# Mutations in a minibinder against an oomycete F5/8 type C domain

The target is an F5/8 type C domain-containing protein from Oomycota, and the sequence shown may be one domain of it. Its site combines a patch of strands with loops bearing aromatic, polar and acidic side chains. Nothing here is measured: all structures and effects on binding are computed predictions.

Target sequence: MDLTLEEEGAQVTAATSFDPNFPPSNILDGEQGTKWITTGSFPQEVIVQLATTASISRVKTWSMNAKEVSVEVCSGPAPTKWEKLYDSKLSENDGNLQIESENVKLGDASFIKFKILSGWNDFVTLNRVSVEGSTLRR

Starting 71-residue binder: GIEEELEELAREAERLADEGRLEEAEKLLYYIYRELHEYAERSGDYEEYRRLYRIVNEGQRKYYDAWIASQ

Binder helix 2 faces the target loop around Phe18, while helix 3 runs from target Asp19 and Phe123 across the strands toward target Pro79. Each trial mutates the working design, meaning the best binder so far.

## Helix 3 and its neighbors on helix 2

In trial 1, leucine in place of Arg50 seems favorable to predicted binding. The arginine, on helix 3, rests against target Phe123, whereas leucine also touches target Thr39 and Asp122. A compact hydrophobic group plausibly fits better beside this ring. Leu50 is carried forward.

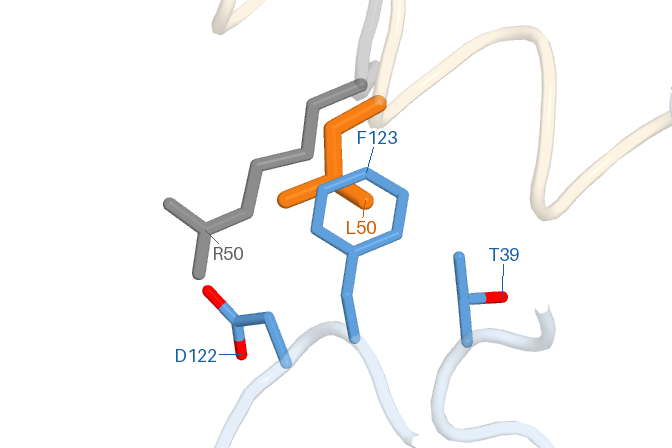
Leucine (orange) in place of Arg50 (gray), with target Thr39, Asp122 and Phe123 in blue. These views use one predicted model apiece and draw its polar contacts as dashes; the text counts only contacts that most of the models share.

For trial 2, glutamine in place of Tyr33 with arginine in place of Ile68, the computed effect on binding is strongly unfavorable. Tyr33 lies against target Phe18 and Pro20, while Ile68 only grazes target Ile47, Pro79 and Thr80. The variant cannot be placed reliably, so lost aromatic packing is only a possible cause.

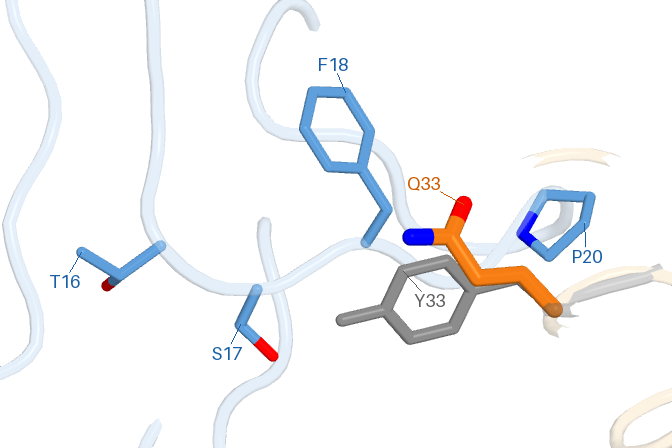
Glutamine in place of Tyr33, overlaid on the earlier pose, near target Phe18 and Pro20.

In trial 3, glutamate in place of Arg61 and asparagine in place of Tyr64 are expected to make the binder far inferior to the working design. Arg61 touches target Thr16 and hydrogen-bonds to the Pro43 backbone, and Tyr64 covers target Ala14, Ala15, Thr16, Glu45 and Ile47. The variant sits differently, with Glu61 bonding to target Ser41 and Asn64 to target Pro43. These polar contacts probably cannot replace the ring's broad coverage.

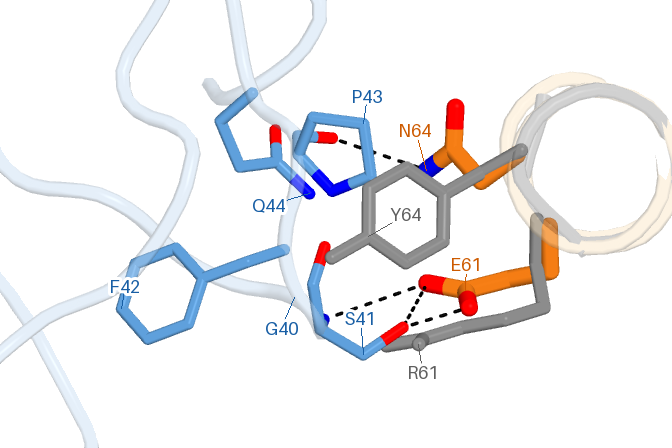
Glutamate in place of Arg61 and asparagine in place of Tyr64 near target Ser41 and Pro43, with the earlier binder overlaid on the variant's pose.

Judged against the working design, trial 4, asparagine in place of His37 with tyrosine in place of Arg54, confers greatly diminished predicted binding. His37, on helix 2, hydrogen-bonds to target Asn21, and Arg54 forms a salt bridge with target Asp122. Removing that charge pair may matter, but no dependable complex emerges to show it.

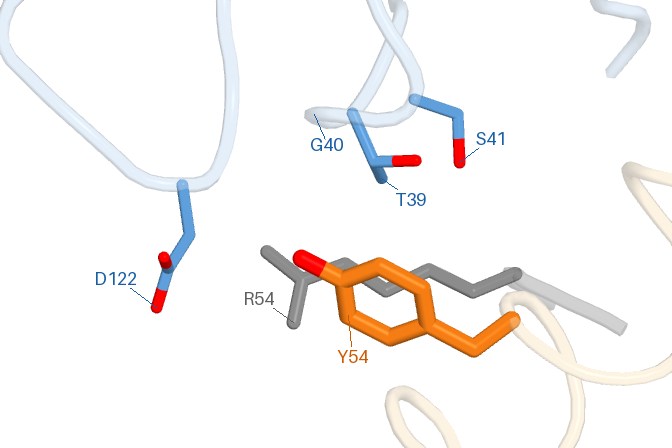
Tyrosine in place of Arg54, overlaid on the earlier pose, near target Thr39 and Asp122.

The trial 5 variant, with arginine in place of Tyr53 and phenylalanine in place of Tyr64, is modelled as a much stronger binder. Position 53 trades a hydrogen bond with target Ser17 for a salt bridge to target Asp19 and bonds to the backbone of target Ile37 and Thr38. Arginine suits such a cluster of oxygen atoms. Phe64 retains the strand packing without the hydroxyl bond to target Glu45. Their contributions cannot be separated, and both are kept.

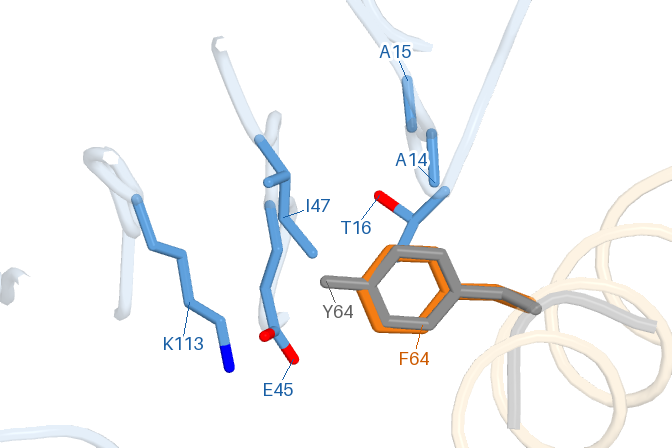
Phenylalanine in place of Tyr64, with target Ala14, Ala15, Thr16, Glu45 and Ile47.

## The target loops around Phe18 and Pro43

Trial 6 examines isoleucine in place of Tyr33, and the prediction is sharply reduced binding. Both side chains touch target Asp19 and Pro20, but only tyrosine reaches target Phe18. This suggests that the loop needs the breadth of a ring here.

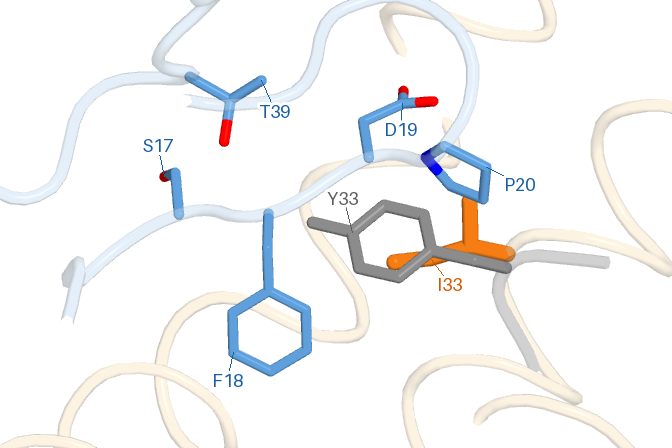
Isoleucine in place of Tyr33, with target Phe18, Asp19 and Pro20.

In trial 7, aspartate in place of His37 with arginine in place of Leu50 appears unfavorable to modelled binding. His37 hydrogen-bonds to target Asp19. Aspartate bonds to target Asn21 but brings a like charge close to Asp19, which is probably repulsive. Position 50 touches target Phe123 either way, although reversing the first trial may also contribute.

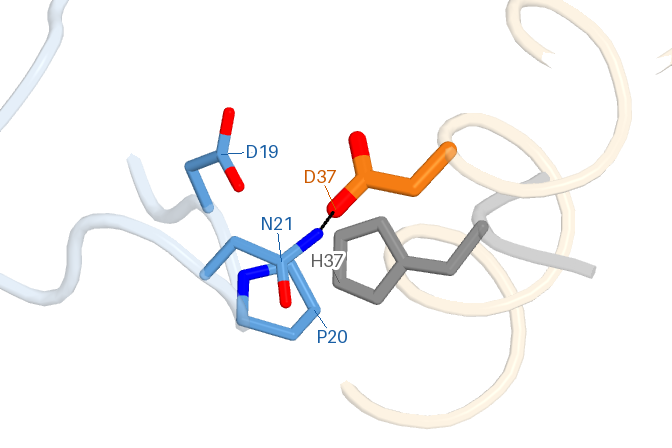
Aspartate in place of His37, with target Asp19, Pro20 and Asn21.

For trial 8, isoleucine in place of Tyr30 with asparagine in place of His37, the predicted effect is strongly unfavorable. On helix 2, position 30 keeps contact with target Phe18 but loses Pro20, and position 37 keeps its bond to target Asp19 but leaves Asn21. Binder Gln60 also loses its hold on target Phe18. The grip on this loop seems to loosen, though the trial does not isolate either mutation.

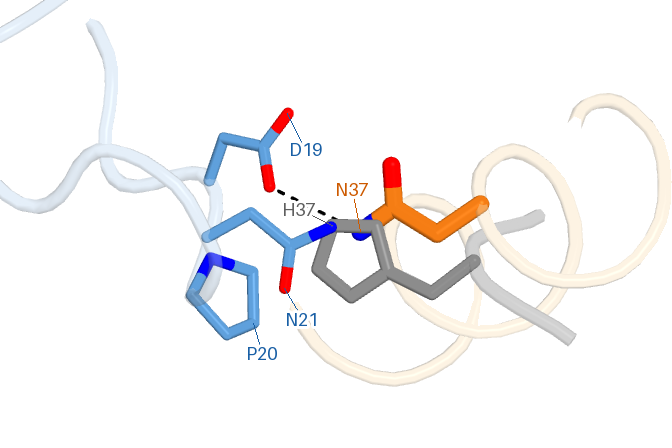
Asparagine in place of His37, with target Asp19, Pro20 and Asn21.

In trial 9, leucine in place of Arg61 is expected to make the binder far inferior to the working design. Arginine donates a hydrogen bond to the backbone of target Pro43, which a leucine side chain cannot do. That bond may anchor helix 3, but the variant's placement is too uncertain to tell.

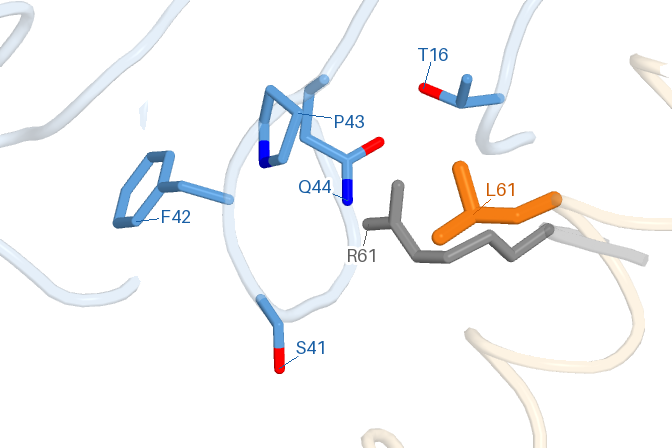
Leucine in place of Arg61, with target Thr16, Ser41 and Pro43.

Compared with the working design, threonine in place of His37 confers much poorer predicted binding in trial 10. Threonine hydrogen-bonds to target Asn21 but lacks histidine's bond to target Asp19, perhaps because it is too short.

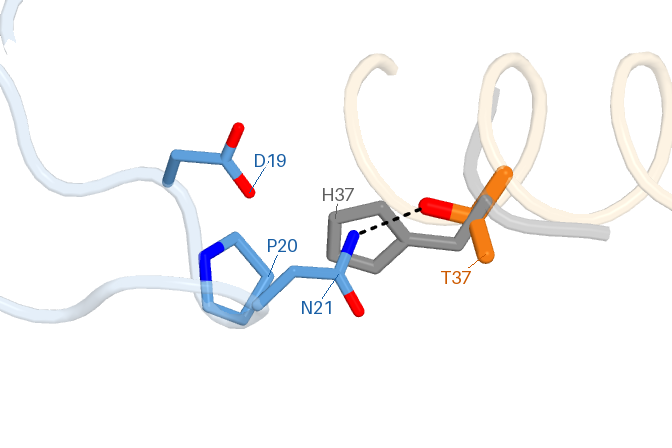
Threonine in place of His37, with target Asp19, Pro20 and Asn21.

## The edges at target Asp19 and Pro79

The trial 11 variant, with histidine in place of Tyr49 and phenylalanine in place of Gln71, is computed to be a much weaker binder. Tyr49 hydrogen-bonds to target Asp19, which histidine hardly reaches. At the binder's terminus, Phe71 adds target Ala78 to the existing Pro79 contact. That gain apparently fails to offset the losses, which include the contact of binder Leu29 with target Phe18.

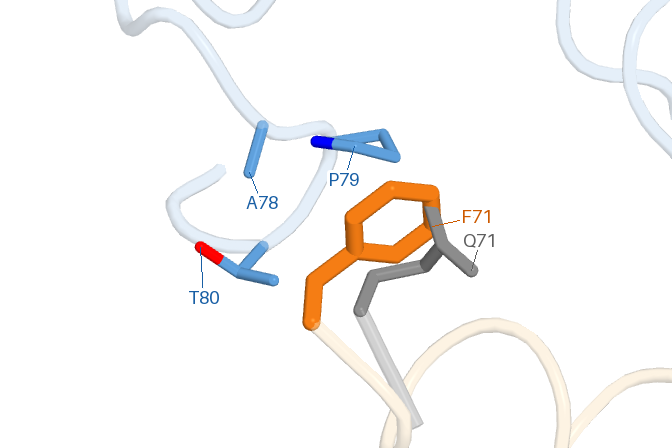
Phenylalanine in place of Gln71, with target Ala78, Pro79 and Thr80.

Trial 12 examines asparagine in place of His37 alone, and predicted binding is essentially unchanged. Asparagine gives up packing against target Asn21 but preserves the bond to target Asp19, which may suffice. By itself, then, it does not account for trials 4 and 8. The working design retains His37.

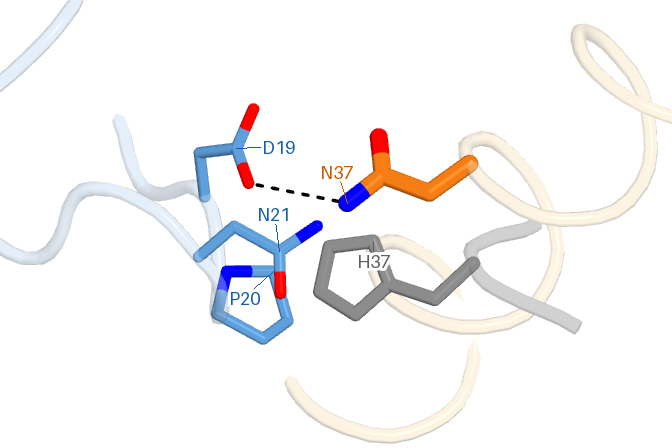
Asparagine in place of His37, beside target Asp19, Pro20 and Asn21.

In trial 13, phenylalanine in place of Tyr49 with valine in place of Ile68 seems favorable to predicted binding. Position 49 loses its hydrogen bond to target Asp19, and valine, like isoleucine, merely skims target Ile47, Pro79 and Thr80. Binder Arg53 loses its salt bridge, while His37 gains packing against target Asp19 and Gln60 bonds to the backbone of target Thr16. These contacts do not clearly explain the gain. Both mutations are carried forward.

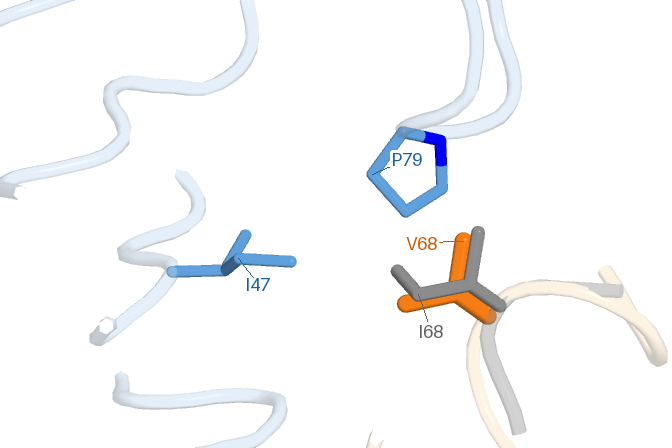
Valine in place of Ile68, with target Ile47 and Pro79.

For trial 14, arginine in place of His37, the computed effect is strongly unfavorable. Histidine bonds to and lies against both target Asp19 and Asn21, whereas arginine makes only a salt bridge to Asp19. Binder Arg53 and Gln60 lose bonds to the target backbone, suggesting that the longer side chain disturbs the surrounding fit.

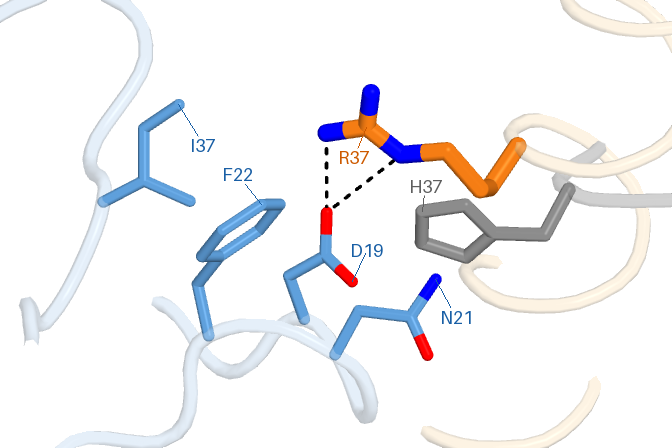
Arginine in place of His37, with target Asp19, Asn21, Phe22 and Ile37.

## Target Phe18 and the adjoining surface

In trial 15, isoleucine in place of Tyr30 and glutamate in place of Asn57 are predicted to make the binder far inferior. Tyr30 touches target Phe18 and Pro20, but Ile30 holds no consistent contact here. Glu57 keeps asparagine's bond to target Thr39 and adds bonds to target Ser17 and Gln44. These may not repay the cost of burying a charge.

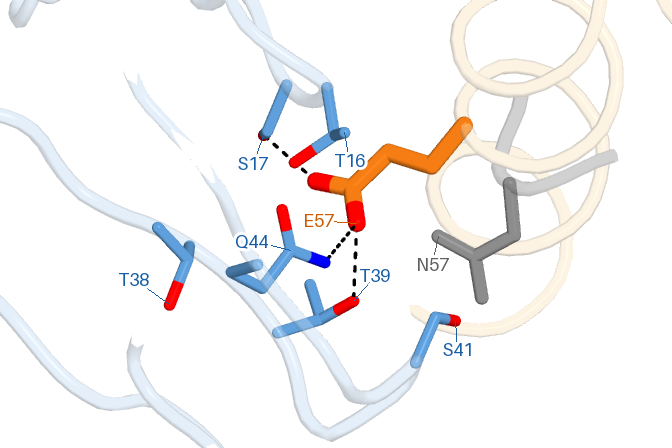
Glutamate in place of Asn57, with target Ser17, Thr39 and Gln44.

Judged against the working design, trial 16, arginine in place of Tyr33 with threonine in place of Trp67, confers greatly diminished modelled binding. Tyr33 covers target Phe18, Asp19 and Pro20, and Trp67 covers target Thr13, Ala14 and Pro79. No trustworthy arrangement is found for the variant, plausibly because two separate aromatic supports disappear together.

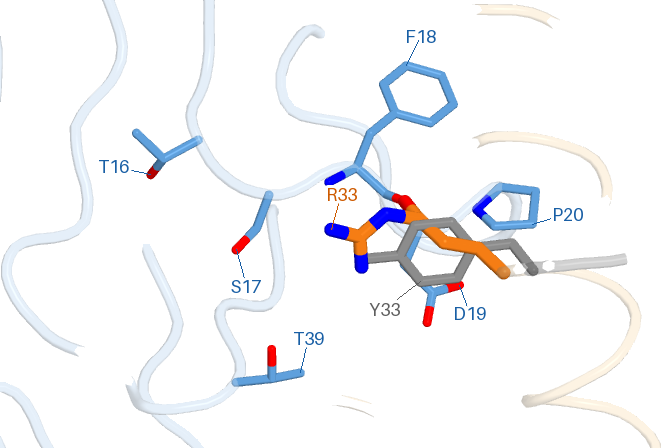
Arginine in place of Tyr33, with target Phe18, Asp19 and Pro20.

The trial 17 variant, with isoleucine in place of Tyr30 alone, is predicted to be a stronger binder and is kept. Isoleucine touches target Phe18 and Pro20 just as tyrosine does, so the contacts leave the gain unexplained. The result implicates Glu57, alone or in combination, in trial 15. Together with trial 8, it suggests that the value of Ile30 depends on the other residues present.

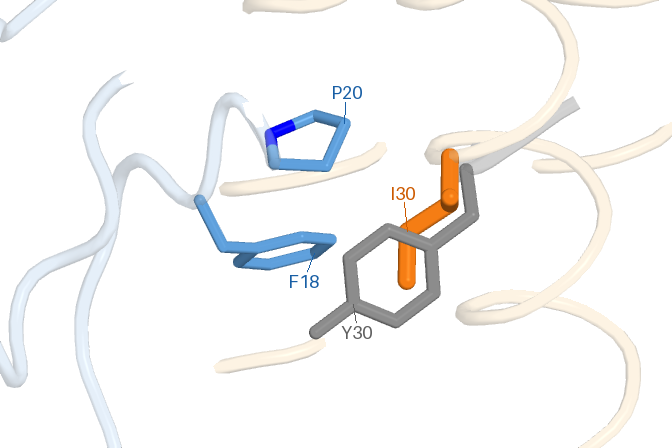
Isoleucine in place of Tyr30, with target Phe18 and Pro20.

## The whole interface

The best design overall carries Ile30, Phe49, Leu50, Arg53, Phe64 and Val68. It is predicted to bind far better than the starting design, with a confidently modelled interface.

Final sequence: GIEEELEELAREAERLADEGRLEEAEKLLIYIYRELHEYAERSGDYEEFLRLRRIVNEGQRKYFDAWVASQ

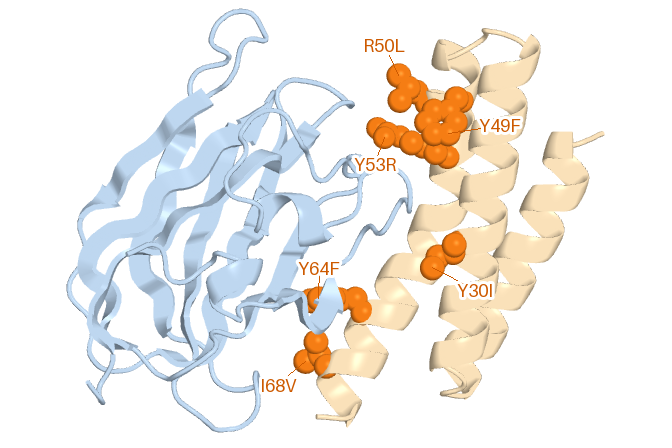
The final complex, with the target pale blue, the binder pale orange and side chains that differ from the start as orange spheres.

The predictions favor hydrophobic cover in two regions. Target Phe18 and Pro20 take a ring at binder position 33 and, in this setting, isoleucine at 30. The strands take an aromatic residue at 64, with no hydroxyl required, alongside Trp67, whose role is not tested alone. Near target Phe123, leucine is preferred to arginine at 50.

Among polar positions, the favored design bonds to the target backbone through Arg53, Gln60 and Arg61, and pairs Arg54 with target Asp122. Position 37 calls for a medium-sized hydrogen-bond donor to target Asp19, either histidine or asparagine. The predictions disfavor aspartate, threonine or arginine there, leucine at 61, loss of the ring at 33 and, less certainly, glutamate at 57 or asparagine at 64.